# Fitting a minibinder to a nuclear transport factor 2 family protein

How can a small helical protein satisfy a surface that mixes oily side chains, exposed backbone and charges of both signs? This site on a nuclear transport factor 2 family protein from Gammaproteobacteria poses that problem: aromatic and aliphatic residues line its helices and strands, beside loops rich in proline and charged groups.

Target sequence: MMPAIVLATTLAWLAPAVADDVPNDVPATPSAEAIVDLLEDFLANVDEAATHDRFWAEDLVYTSSDGTRRGKAEIMAGFDEPAADEPGPEVTYSGRDIRIREYGNTATVAFRLVANVAARGDAPARELAYFNTGTFVQRDGQWQVVAWQATRIPGSD

Starting binder, 78 residues: MSEDEEKIDRAIESLYRWFKRNFGYMLGLSEERFFEVMEMAQDGKSVEEISEEFNLSPDEVEFLIALFENALEMRKKS

Here is the predicted structure of the unmutated complex.
Amino acid sequence: MMPAIVLATTLAWLAPAVADDVPNDVPATPSAEAIVDLLEDFLANVDEAATHDRFWAEDLVYTSSDGTRRGKAEIMAGFDEPAADEPGPEVTYSGRDIRIREYGNTATVAFRLVANVAARGDAPARELAYFNTGTFVQRDGQWQVVAWQATRIPGSD
Amino acid sequence: MSEDEEKIDRAIESLYRWFKRNFGYMLGLSEERFFEVMEMAQDGKSVEEISEEFNLSPDEVEFLIALFENALEMRKKS
Repeated sequence: MMPAIVLATTLAWLAPAVADDVPNDVPATPSAEAIVDLLEDFLANVDEAATHDRFWAEDLVYTSSDGTRRGKAEIMAGFDEPAADEPGPEVTYSGRDIRIREYGNTATVAFRLVANVAARGDAPARELAYFNTGTFVQRDGQWQVVAWQATRIPGSD
Repeated sequence: MSEDEEKIDRAIESLYRWFKRNFGYMLGLSEERFFEVMEMAQDGKSVEEISEEFNLSPDEVEFLIALFENALEMRKKS
């Protein structure tokens, strides 16, 4: 009995659906719940200096999608600069496909960061998305990020 | 430097301050690369040329170009 037809159908089904429909993989633990709450609060309040001060550890290594590295001090310095003369478009952030793994006082968090950019003038609304991986450490009862990597999602052309 | 060039430079500088606060620590684009992208856009380079030069997705490049063009239109009208 030769199942060749079934194999071809299975491959076509898997390719288009996996990236958008992956469920969260978050342990039902107090630590994982605290980390999700922290991440969601960060994404909702990214324009506030206090949000960044709470989220990033003093020993943070942040690697951006273009390969540039920054520490917490460099991130915080951006909030000391004057605001732009004119506001940009509205942007809302969310995290999807959240996966958490715990290792005592350390956890890794992987998720799809989604930035929804509102239409403005002749520019249409658009979505930008990145795979993000972070390492969280609990110190003095609080979780903070010590390592962060943003990576472009393949095939988003 | 001409008045037009000064106006364009101020527009890019202002746009970078907005980008840094709203995108620079989340979406990741260094100050140097941001300004270089805007310079290539001013020179009329295509989305594909800019995407390949800076290893940015076409969607990222289109977003950055749209920000730049909108900022220039607003300043020309003011």

All structures and binding effects here come from computation, and none has been measured. Each variant is compared with the working design, the best so far, and its mutations carry forward only where stated.

## Helix 1 and the binder's tail

What happens with Tyr25Trp + Ser78Gln, in helix 1 and at the C-terminus? This variant is predicted to bind far more tightly and becomes the working design. Binder Tyr25 rests against target His52 and Ile75. The larger Trp25 reaches target Phe42, Leu43, Val46, His52, Trp56, Tyr62, Tyr93 and Leu113, and its backbone hydrogen-bonds to Arg70 as well as Tyr62. Filling this largely hydrophobic pocket plausibly helps, but binder Gln78 also gains a hydrogen bond to target Glu86, so the credit cannot be assigned.

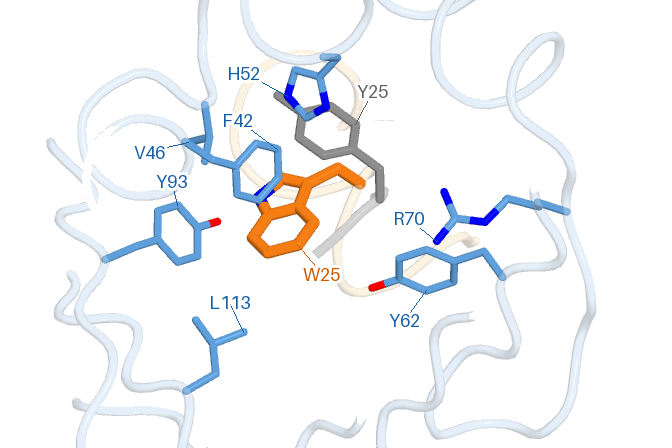
Tyr25Trp, with the old side chain gray, the new one orange, and target residues including Phe42, His52 and Tyr93 blue. In every panel, a dashed line is a polar contact in that particular model; the discussion ignores those that don't recur across predictions.

## Along helices 1 and 4

How does Ser57Glu + Glu62Trp fare, around the start of helix 4? The predicted effect is strongly negative. Binder Glu57 makes closer contact with target Arg152, while Trp62 replaces a salt bridge to target Arg126 with packing. Binder Trp25 also loses target Leu43, Trp56 and Tyr62, suggesting that the added bulk unsettles the fit in the pocket.

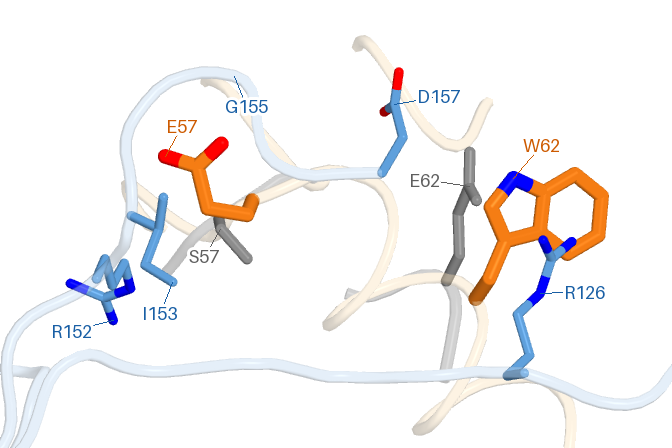
Ser57Glu + Glu62Trp near target Arg126, Arg152 and Asp157.

What about Lys20Arg + Arg21His + Met74Ile, spanning both helices? Predicted binding is about the same. Binder Arg20 keeps the salt bridge to target Glu81 and adds hydrogen bonds to the backbone of Gly78 and Pro82. Binder His21 still meets target Phe79, and Ile74 still meets target Glu86, so the replacements seem to do much the same jobs.

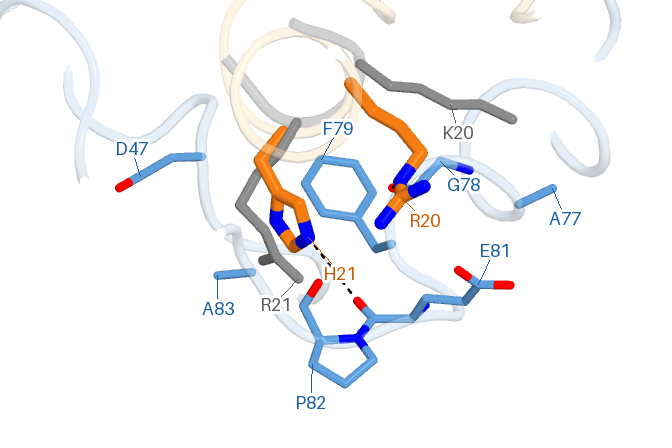
Arg21His + Lys20Arg beside target Gly78, Phe79, Glu81 and Pro82.

What does Phe23Met + Pro58Glu + Met74Ile do to the same two helices? It is predicted to boost binding, and all three mutations are kept. Binder Met23 retains target Val91 but gives up Leu128, Glu58 only grazes target Asp157, and position 74 moves from target Glu86 to Arg120. These contacts do not readily explain the gain.

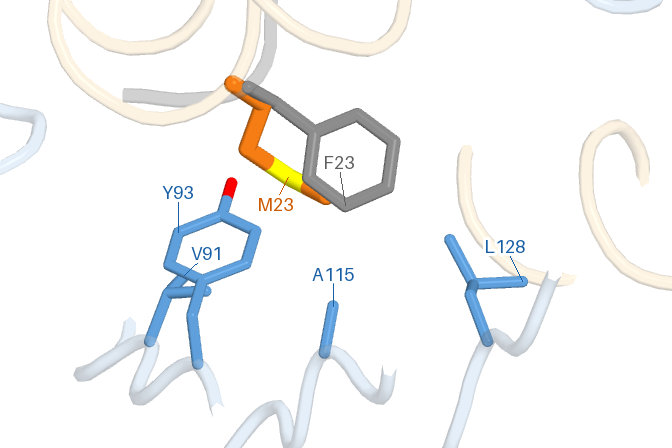
Phe23Met with target Val91, Tyr93, Ala115 and Leu128.

Where does Leu27Glu + Phe63Tyr + Leu67Ala lead, in the loop after helix 1 and in helix 4? It is predicted to bind far more weakly, and the complex cannot be modelled reliably. Beforehand, binder Leu27 lies near target Leu128 and Tyr130, Phe63 covers target Val117, Arg126 and Leu128, and Leu67 meets target Pro89. Adding a charge and a hydroxyl while shortening a leucine probably suits this mostly nonpolar surface poorly.

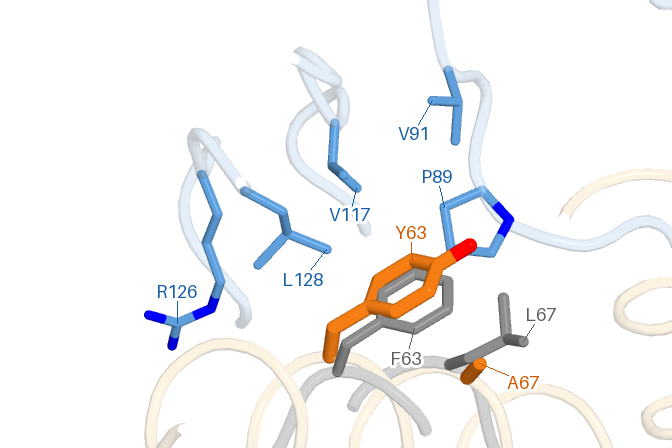
Phe63Tyr + Leu67Ala with target Pro89, Val117, Arg126 and Leu128.

## The loop after helix 1 and the end of helix 4

What follows from the loop mutation Gly28Pro alone? The predicted effect is positive, and Pro28 joins the working design. Glycine scarcely reaches target Arg70, whereas the proline ring lies against it. Proline also restricts the backbone, which may steady the loop near binder Trp25.

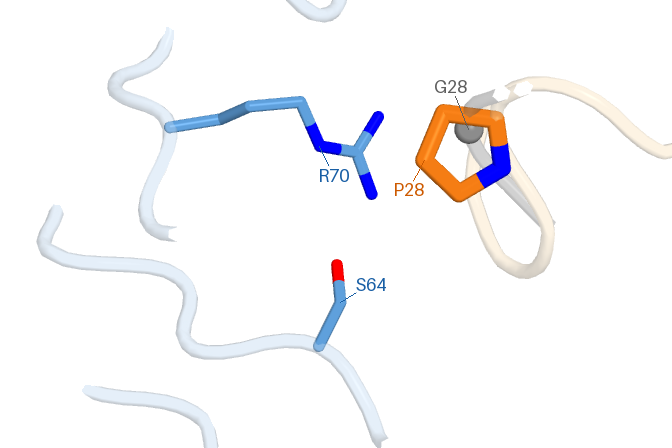
Gly28Pro beside target Ser64 and Arg70.

Do the two aromatic rings of Leu27Phe + Ile74Phe matter? The predicted effect is roughly neutral. Binder Phe27 gains packing against target Leu128. Binder Phe74 keeps target Pro87 and Arg120 but trades Gly88 and Pro89 for Glu86, so the extra bulk appears mostly to redistribute contact.

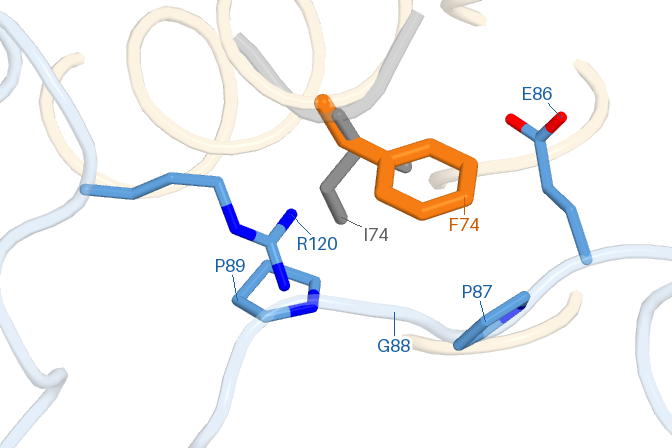
Ile74Phe near target Glu86, Pro87, Pro89 and Arg120.

## Helix 1 and the target's acidic loop

What does Lys20Arg do by itself in helix 1? Predicted binding hardly moves. Both side chains touch target Gly78, and arginine adds packing and a salt bridge with Glu81, which the lysine lacks in this working design. The ion pair may barely repay the cost of displacing water.

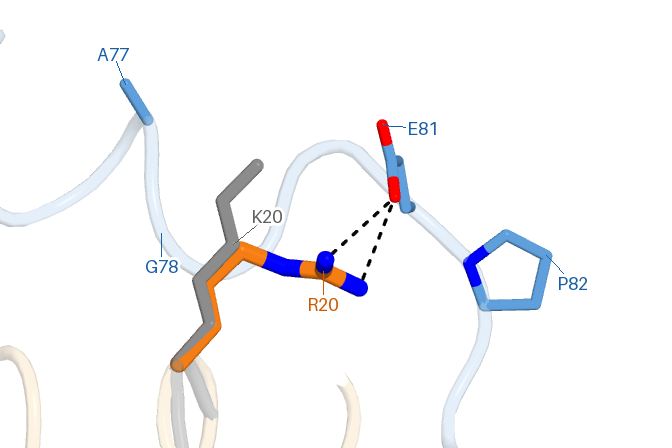
Lys20Arg with target Gly78 and Glu81.

And Arg17Lys, one helical turn earlier? It leaves predicted binding essentially unchanged. The binder exchanges a salt bridge to target Glu81 for packing against Ala84, again suggesting that pairing with Glu81 matters little.

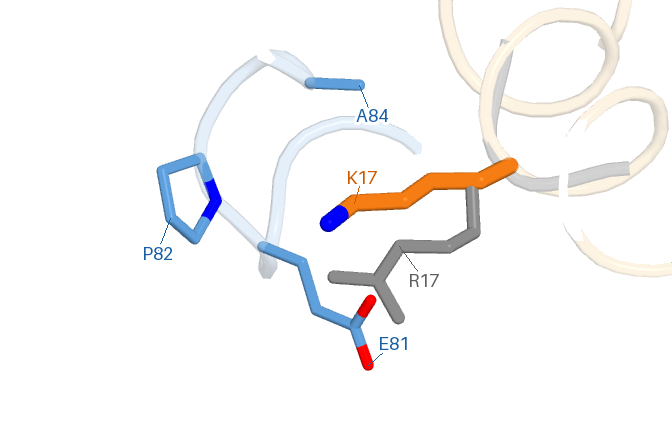
Arg17Lys near target Glu81, Pro82 and Ala84.

How does the binder respond to Arg21Asn + Trp25Ala + Ile74Thr? The combination is predicted to diminish binding sharply, leaving no dependable bound arrangement. In the working design, binder Arg21 hydrogen-bonds to the backbone of target Asp47 and Glu81, Trp25 fills the pocket, and Ile74 lies along target Pro87 to Pro89. All three side chains shrink. An emptied pocket is a likely contributor, though it is not tested separately.

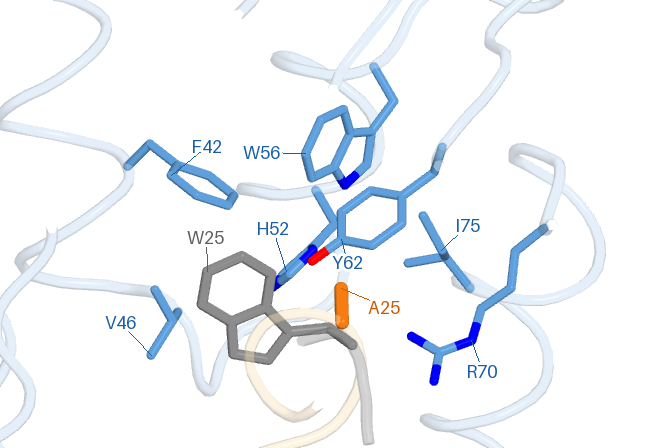
Trp25Ala among target Phe42, Val46, His52, Trp56 and Tyr62.

## Helix 4 and the target's strands

What comes of Ser57Asn + Asp59Tyr + Asn70Glu, in and just before helix 4? The variant is predicted to bind about as tightly as the working design. Binder Asn57 stays against target Arg152, while Tyr59 gives up a hydrogen bond to target Ser156 and removes a like charge near Asp157. Binder Glu70 swaps hydrogen bonds for salt bridges to target Arg120 and Arg126, but binder Glu62 loses its own bridge to Arg126. Gains and losses may cancel.

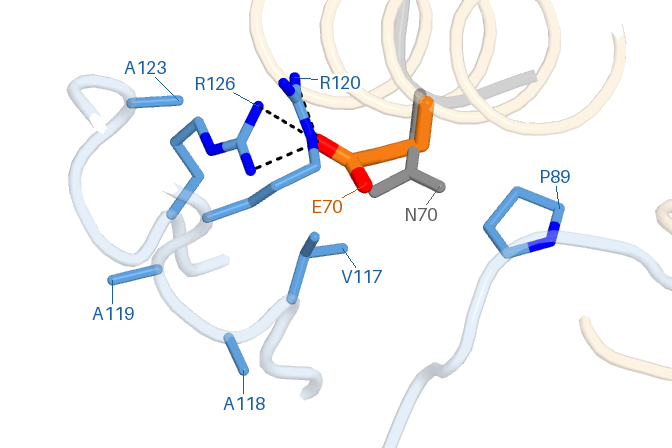
Asn70Glu with target Val117, Arg120 and Arg126.

What is the effect of Phe63Gly + Glu73Gln, both in helix 4? The pair is predicted to bind more weakly. Binder Phe63 spans target Ala115 to Val117 and Arg126 to Leu128, whereas glycine merely brushes Arg126. Binder Gln73 keeps target Arg120 but loses Gly121 and Asp122. Lost aromatic packing and glycine's low helix propensity are plausible causes, though Glu73Gln may contribute.

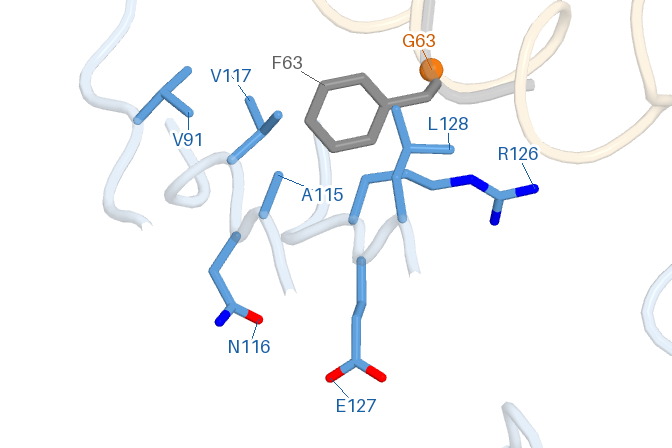
Phe63Gly facing target Ala115, Val117, Arg126 and Leu128.

How does Arg17Lys + Glu58Leu + Asp59Tyr compare, with two acids removed from the start of helix 4? No clear change in binding is predicted. Binder Lys17, Leu58 and Tyr59 rest against target Ala84, Asp157 and Ser156, respectively. This packing, with less repulsion near Asp157, may offset the lost hydrogen bond to target Ser156 and salt bridges to Glu81 and Arg126.

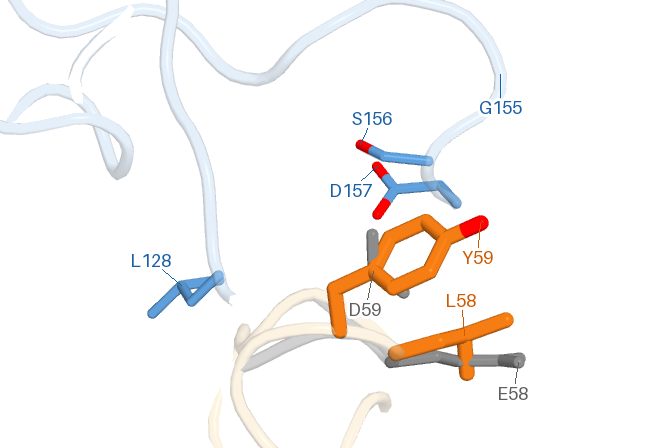
Asp59Tyr + Glu58Leu near target Leu128, Ser156 and Asp157.

## Both helices and the surrounding target loops

What happens with Trp18His + Glu60Leu, in helices 1 and 4? The predicted effect is large and negative. Binder His18 keeps target Gly88 and Pro89 and adds a hydrogen bond to the Pro89 backbone, but no longer reaches Val91. Binder Leu60 cannot reproduce the glutamate's hydrogen bonds to target Ser65 and Tyr130 or its salt bridge with Arg152. Either loss, or both, could be responsible.

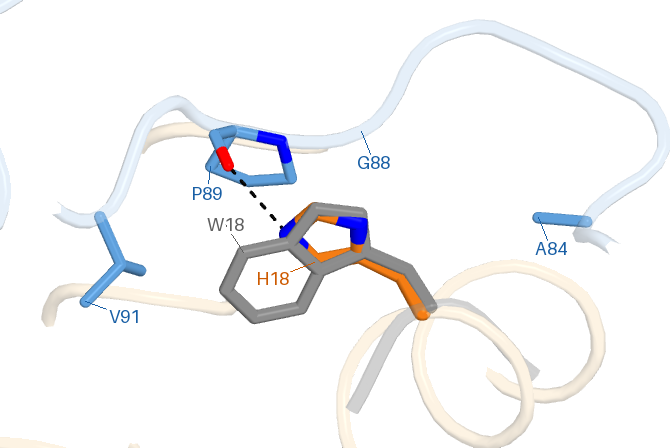
Trp18His beside target Gly88, Pro89 and Val91.

What about Leu15Val + Asp59Pro, in the same helices? Together they are predicted to diminish binding. The shorter binder Val15 loses target Pro89, and Pro59 loses the hydrogen bond to target Ser156. The Asp59Tyr variants shed that bond without a net penalty, so the missing leucine contact or proline's backbone constraint seems the likelier cause.

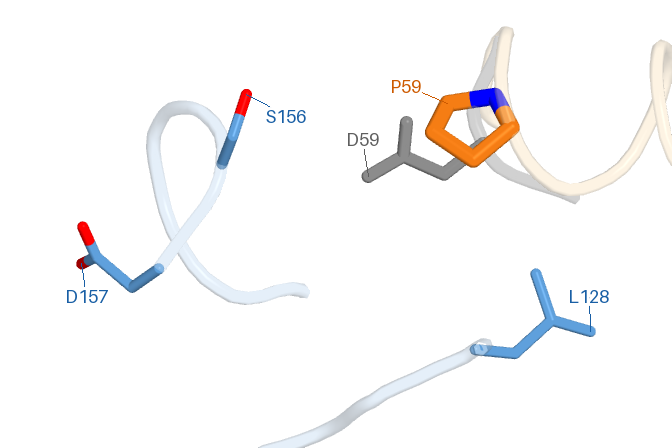
Asp59Pro with target Leu128, Ser156 and Asp157.

How does Asn22Tyr + Glu69Lys + Glu73Lys fare, adding a ring to helix 1 and reversing two charges on helix 4? It is predicted to bind more weakly. Binder Tyr22 gains packing and a hydrogen bond with target Asp47, and Lys69 makes no lasting contact. Binder Lys73 forms a salt bridge with target Asp122 but gives up packing along Arg120 to Asp122 and a backbone hydrogen bond, while binder Ile74 loses target Pro89. A looser fit against these loops may outweigh the new polar pairs.

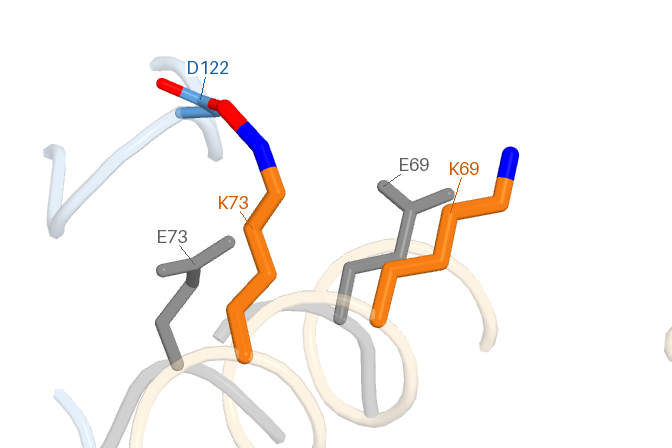
Glu73Lys + Glu69Lys near target Asp122, with the old binder laid onto the new pose.

## What this target wants from a binder

The best design carries Phe23Met + Tyr25Trp + Gly28Pro + Pro58Glu + Met74Ile + Ser78Gln. Its interface is confidently modelled, and it is predicted to bind far more tightly than the start.

Final sequence: MSEDEEKIDRAIESLYRWFKRNMGWMLPLSEERFFEVMEMAQDGKSVEEISEEFNLSEDEVEFLIALFENALEIRKKQ

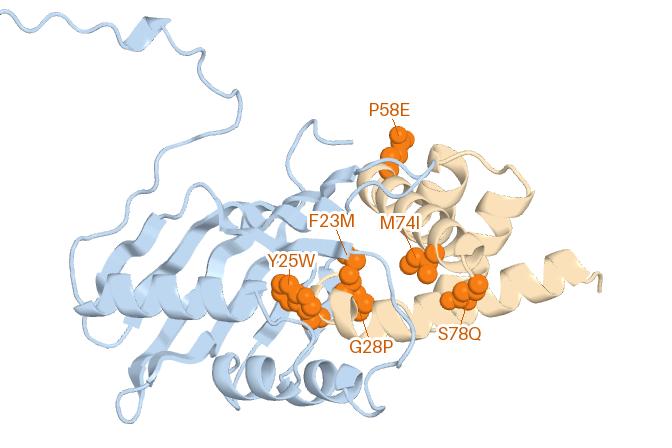
The final complex, with the target pale blue, the binder pale orange and side chains that differ from the start as orange spheres.

The predictions favor large hydrophobic side chains on the binder: Trp25 in the aromatic pocket, Phe63 across the strands, and Leu15, Trp18, Leu67 and Ile74 around target Pro89. They also favor a carboxylate at binder position 60, facing target Ser65, Tyr130 and Arg152, and a proline at 28, against target Arg70. Only the proline's benefit is isolated; the other preferences are inferred from contacts and combined mutations.

Binder positions 17 and 20 accept either lysine or arginine, and an extra salt bridge is no guarantee of tighter predicted binding. The predictions argue against shrinking the hydrophobic anchors, removing the polar network at position 60, or adding bulk and reversing charges on helix 4 where existing packing is disturbed.